The target is an acetyltransferase (GNAT) domain-containing protein from Paracoccaceae.

Target sequence: MTTLRYRLATQADAGPLADLRVAAMRDSLIAAGRFDEDRARARLLDGFDPTLTTCVLRGGDLIGFYVLRPVPDGSHLDHFYLHPDHSGHGCGAQVMARIIAQAGGDITLGALKASPVNRFYLRHGFVPTYQDQHDIYYHRPGKA

Starting nanobody, numbered sequentially along the chain: EVQLVESGGGLVQAGGSLRLSCVASGINIGDEAMAWYRQPPGNERDWVATIFEDHIRYADSVKGRFTVSRDNAKNTLYLQMNSLEPEDTATYYCWDLFEDIWGQGTLVTVSS

Predicted starting complex, target first:
Amino acid sequence: MTTLRYRLATQADAGPLADLRVAAMRDSLIAAGRFDEDRARARLLDGFDPTLTTCVLRGGDLIGFYVLRPVPDGSHLDHFYLHPDHSGHGCGAQVMARIIAQAGGDITLGALKASPVNRFYLRHGFVPTYQDQHDIYYHRPGKA
Amino acid sequence: EVQLVESGGGLVQAGGSLRLSCVASGINIGDEAMAWYRQPPGNERDWVATIFEDHIRYADSVKGRFTVSRDNAKNTLYLQMNSLEPEDTATYYCWDLFEDIWGQGTLVTVSS
Repeated sequence: MTTLRYRLATQADAGPLADLRVAAMRDSLIAAGRFDEDRARARLLDGFDPTLTTCVLRGGDLIGFYVLRPVPDGSHLDHFYLHPDHSGHGCGAQVMARIIAQAGGDITLGALKASPVNRFYLRHGFVPTYQDQHDIYYHRPGKA
Repeated sequence: EVQLVESGGGLVQAGGSLRLSCVASGINIGDEAMAWYRQPPGNERDWVATIFEDHIRYADSVKGRFTVSRDNAKNTLYLQMNSLEPEDTATYYCWDLFEDIWGQGTLVTVSS
């Protein structure tokens, strides 16, 4: 198993995390005809809350992050990204296991319809609830 | 072109059973993530069940009563519905998640 370390973000991480989001989303947004680097950065930067943001590190390198927001009946996974250079090696599954444990209940999220990440969420117990033009919205029921 | 065609709906008394079919063309159903949704009269579509690889999931409201399956040789998705209740009354749709294609739906009416 790859050893991962975790820390909370600080405000200084906002720029590097926005860059990481651009890197992680680039191919999917281009495929959907929707890539705009400024908008991709802004999606993270607008409402950035370092107290809800966990940085994922491997060998001291920042390789990913996730944002887990409390909501009335559980948690919303607002962001979950690994840098493309590190997305293999089982890292996604390790981080998801941590997210599930940290949430401790129901989790919601959205994903682009064209994204290969949909297969990953389906394998981790997420079910599609509704959708709009661009996104599928998922729910993972917590323990009863 | 991808098409999904549902059938098997009808009128049934509470406690009864129905089996719905969704015949696919233009895809290999075994390679897809397939789902059943239902739309009760005057309401939005609600998720019922999903099948992808060896992962099968059900909504709590149908768990234990409904079973999803597929027959890859016939390229057909099934929904076996047992112990039907009036609250199961809805138009039932199959959905191919990866292709984002819906069928036209089949109406199920469960009378008291």

Every structure and binding outcome here is computed, and none has been measured.

The first mutant changes binder E to R at position 53 and D to E at position 100, and is predicted to be far less sticky toward the target than the starting design. Originally, E53 forms a salt bridge with target R123, and D100 forms one with target K113. The mutant has no reliable pose. E100 keeps its charge, whereas R53 would face another arginine, so repulsion is a plausible cause.

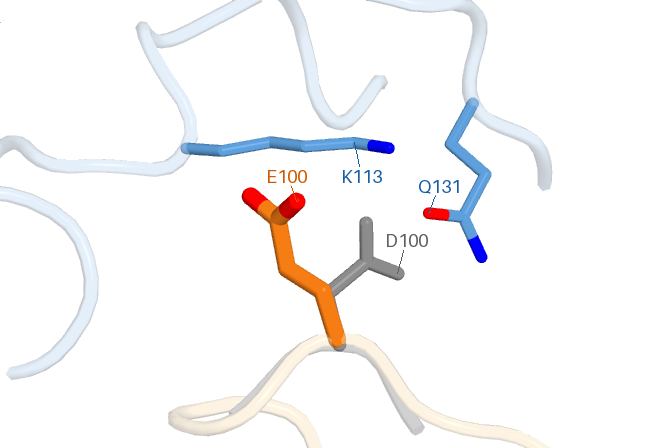
D to E at position 100, laid onto the earlier design's pose near target K113 and Q131, with the old side chain gray, the new one orange and target residues blue. Throughout, dashed lines are the polar contacts of just the one model drawn; only those that persist from model to model count as bonds in the text.

With F to Y at position 52 and F to N at position 98, the binder is predicted to grip much worse. F52 in CDR2 and F98 in CDR3 both rest against target R119 and L122, and F52 also reaches R123. Both edits bring polar groups to a surface of leucine and arginine stems, which may explain why no dependable pose emerges.

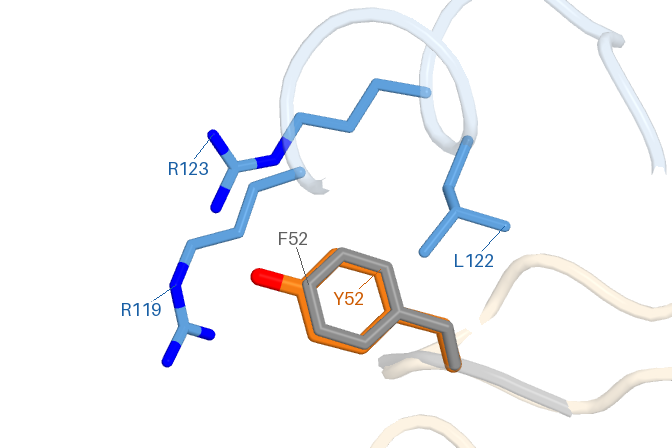
F to Y at position 52, laid onto the earlier design's pose near target R119, L122 and R123.

Changing D to F at position 31 and F to L at position 52 gives much weaker predicted binding than the best design so far. D31 in CDR1 only grazes target R119, while F52 is a substantial contact. The complex becomes uncertain, perhaps because leucine keeps the hydrophobicity but lacks the ring's flat face.

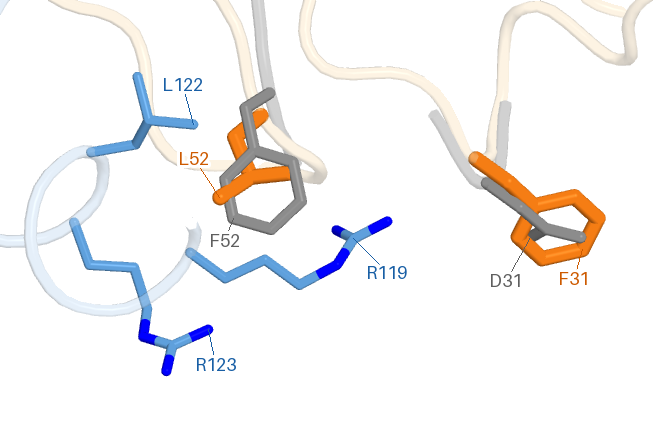
F to L at position 52 and D to F at position 31, with target R119, L122 and R123.

M to I at position 34 and T to F at position 50 render the binder stickier in the prediction. Position 34 makes no steady target contact with either side chain. In CDR2, T50 only brushes target L122 and P128, whereas F50 packs against both and against V127. Binder W47 also gains target T129, while F52 loses R119. Fuller coverage of a hydrophobic patch is the likely benefit, though I34 could contribute indirectly. Both edits are carried forward.

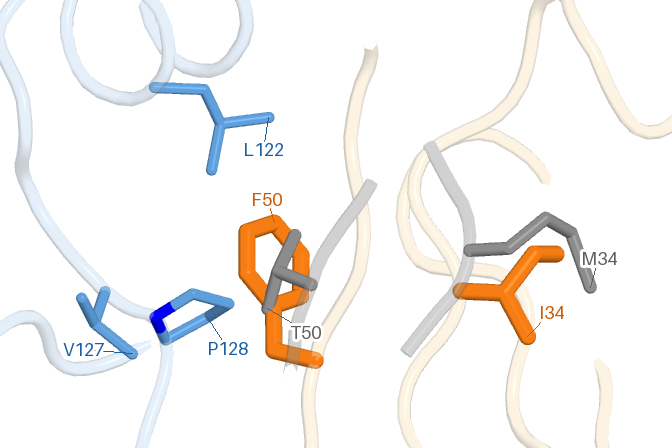
T to F at position 50 and M to I at position 34, with target L122, V127 and P128.

With D to E at position 31 and F to Q at position 50, the predicted grip is much worse than that of the new best design. The first edit is a conservative one at the rim, beside target R119. The second replaces the ring on target L122, V127 and P128 with a polar amide, and seems the likelier reason that the pose becomes unreliable.

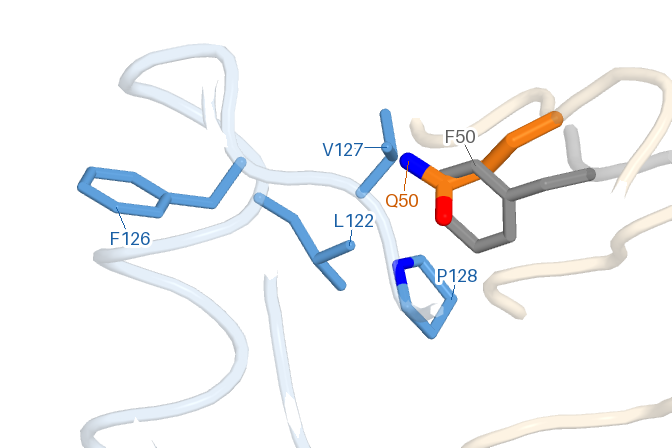
F to Q at position 50, with target L122, F126, V127 and P128.

H to D at position 55 and L to M at position 97 weaken predicted binding. H55 lightly touches target L122 and R123, and D55 holds no steady contact. L97 in CDR3 sits among target N118, L122, P128 and I136, and M97 keeps the hydrophobic partners but loses N118. Either loss could matter.

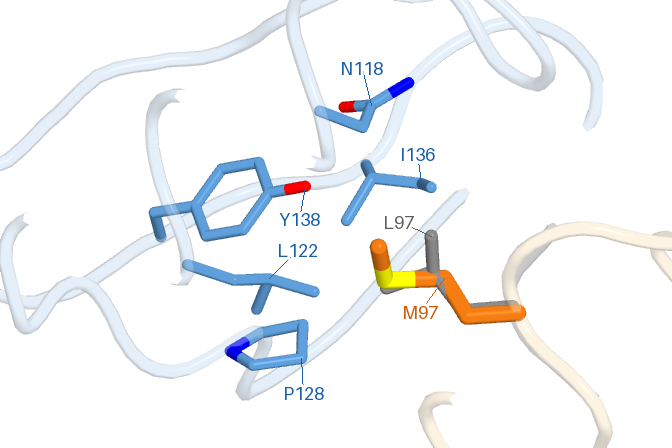
L to M at position 97, with target N118, L122, P128, I136 and Y138.

L to I at position 97 and F to D at position 98 make the modelled binder far less sticky, and leave it without a trustworthy pose. Isoleucine branches closer to the backbone and may fit the site of L97 poorly. Aspartate could in principle pair with target R119, but cannot cover L122 as F98 does.

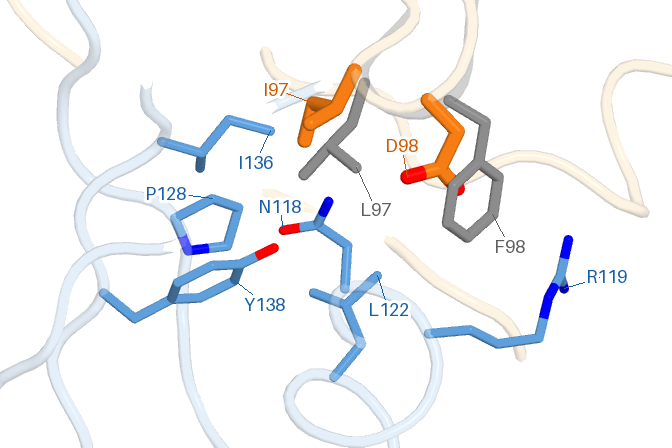
L to I at position 97 and F to D at position 98, laid onto the earlier design's pose near target N118, R119, L122, P128, I136 and Y138.

With H to S at position 55 and L to D at position 97, the binder is expected to grip much worse. S55 lacks the light contacts of histidine. D97 trades leucine's packing for hydrogen bonds to target N118 and Y138. Binder Y37 gains a hydrogen bond to target Q131, but D100 loses its salt bridge with K113. The new bonds probably fail to repay the cost of placing a charge in a largely nonpolar site.

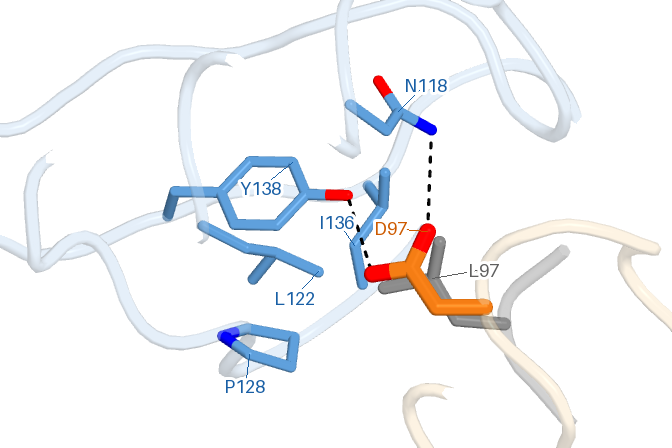
L to D at position 97, with target N118, L122, P128, I136 and Y138.

Against the best design so far, L to M at position 97 and F to Y at position 98 are predicted to bind far more weakly. No credible pose remains. M97 retained one when paired with D55, so suspicion falls on the hydroxyl added to the ring that lies against target R119 and L122.

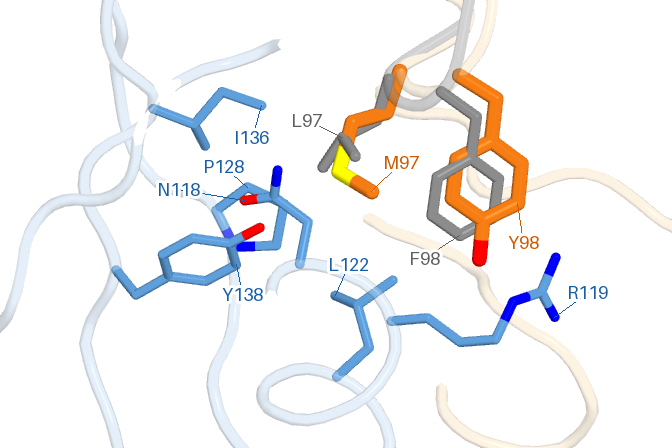
L to M at position 97 and F to Y at position 98, with target N118, R119, L122, P128, I136 and Y138.

D to Y at position 31 and F to Q at position 52 render the binder much less sticky in the prediction. Its placement is again uncertain. Glutamine is probably a poor substitute for the ring on target L122 and R123, although a bulky tyrosine near R119 may also interfere.

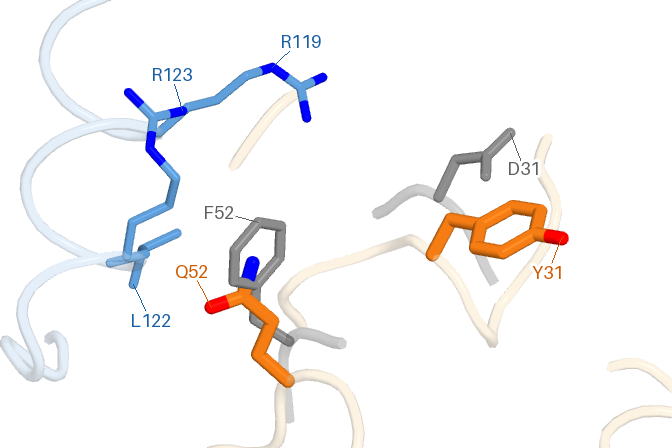
F to Q at position 52 and D to Y at position 31, with target R119, L122 and R123.

With F to M at position 50 and L to N at position 97, the modelled grip is worse. M50 keeps target L122 and P128 but loses V127, and N97 exchanges leucine's packing for a hydrogen bond to target Y138. Binder F52 regains target R119, which apparently does not make up for the reduced hydrophobic contact.

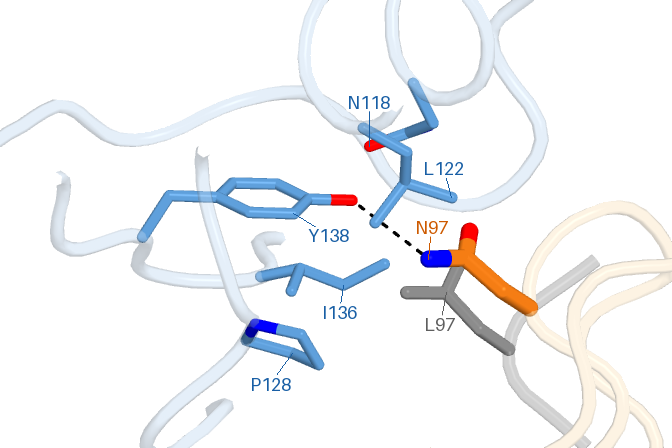
L to N at position 97, with target N118, L122, P128, I136 and Y138.

Changing F back to T at position 50, with H to Q at position 55, gives weaker predicted binding than the best design so far. Q55 skims target L122 and R123 just as histidine does, but T50 only grazes P128. Because I34 is still present, this supports the inference that the ring at position 50 matters, without fully isolating it.

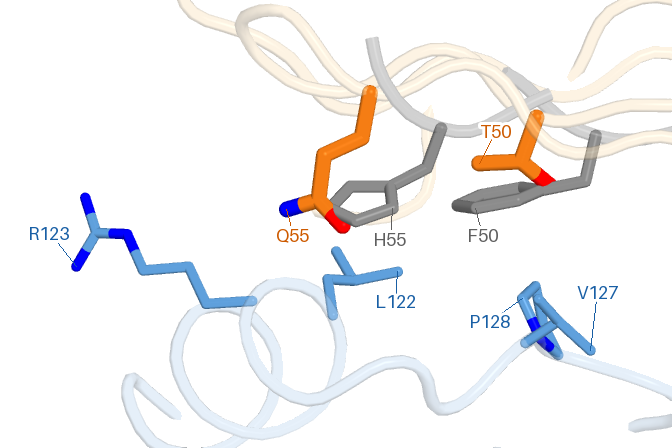
F to T at position 50 and H to Q at position 55, with target L122, R123, V127 and P128.

F to H at position 52 and F to L at position 98 are predicted to make the binder far less sticky, with no reliable pose. Histidine keeps a ring and leucine keeps hydrophobicity, but the phenylalanines flanking target L122 may need both properties.

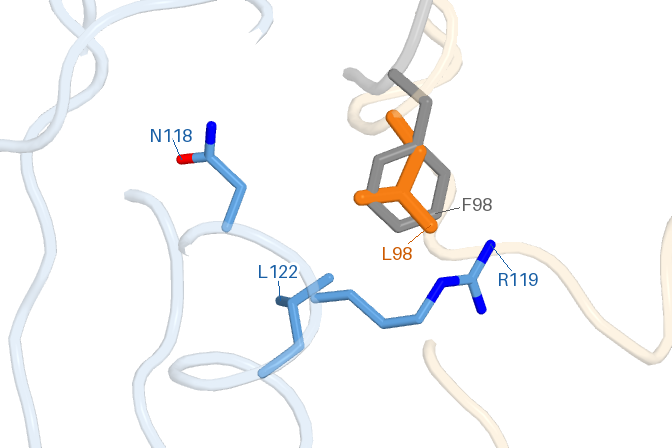
F to L at position 98, with target N118, R119 and L122.

With F to Y at position 50 and F to L at position 52, the expected grip is much worse. Both original rings pack against target L122, and the mutant has no dependable pose. L52 also appears in an earlier mutant that lost its pose, so this says little about tyrosine at position 50.

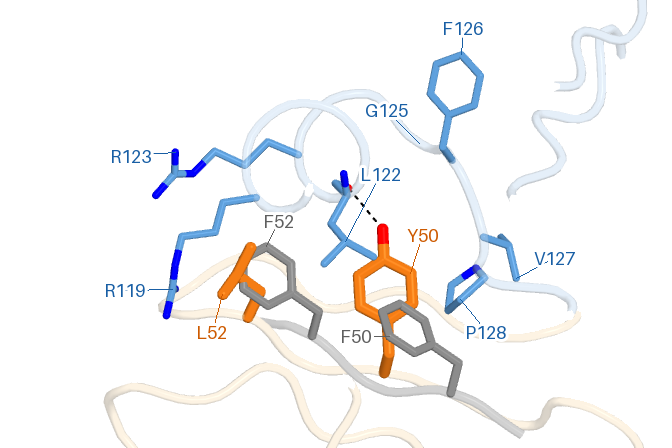
F to Y at position 50 and F to L at position 52, with target R119, L122, R123, G125, F126, V127 and P128.

G to S at position 30 and R to D at position 57 give stronger predicted binding than the best design so far. Position 30 has no steady target contact before or after, and D57 in CDR2 packs against target V127 just as arginine does. Framework Y37 gains a hydrogen bond to target Q131. A more negative binder might suit this arginine-bearing surface, but the contacts do not settle which edit helps or why. Both are carried forward.

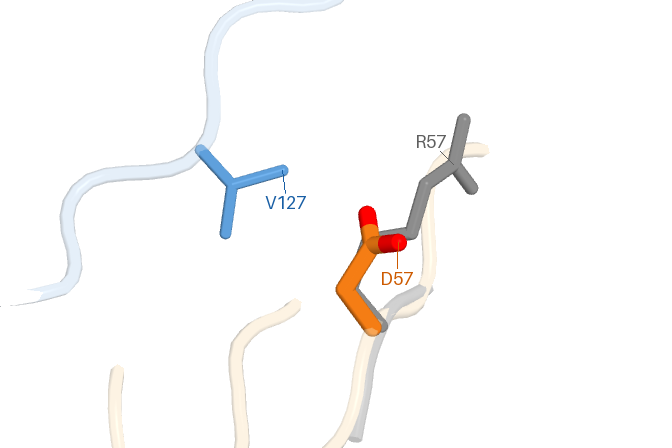
R to D at position 57, with target V127.

This mutant is the best design overall. It carries S30, I34, F50 and D57, has a confidently modelled interface, and is predicted to bind far better than the starting design.

Final sequence: EVQLVESGGGLVQAGGSLRLSCVASGINISDEAIAWYRQPPGNERDWVAFIFEDHIDYADSVKGRFTVSRDNAKNTLYLQMNSLEPEDTATYYCWDLFEDIWGQGTLVTVSS

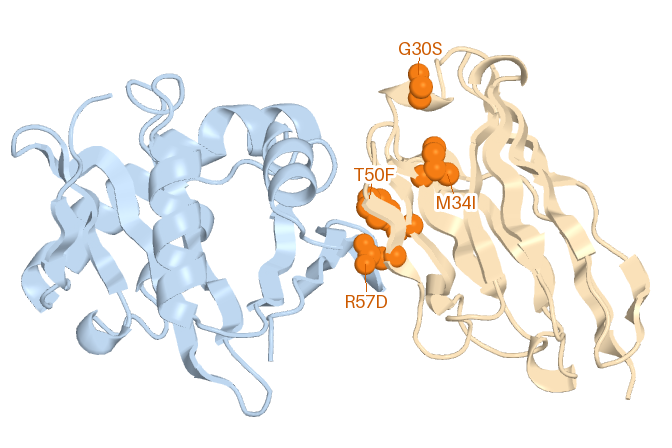
The whole final complex, with the target pale blue, the binder pale orange and side chains that differ from the start as orange spheres.

The predictions favor hydrophobic coverage of target L122 and P128. In the final model, binder F50 covers both, F52 lies against L122 and R123, and F98 lies against R119 and L122. Phenylalanine is the favored choice at these positions, and leucine at position 97, where it reaches target N118, L122, P128 and I136.

Around this core, the favored design keeps acidic residues at positions 53 and 100, paired with target R123 and K113. Binder W47 covers target V127 and T129, D57 also meets V127, and W95 covers Q131 and I136. Framework W102 packs against target Q131, and Y37 forms a hydrogen bond to it.

The predictions argue against placing a positive charge opposite target R123, shrinking the core rings or making them polar, and trading the packing of binder L97 for hydrogen bonds. Since every mutant combines two edits, these preferences remain inferences, best supported where different substitutions at one position agree.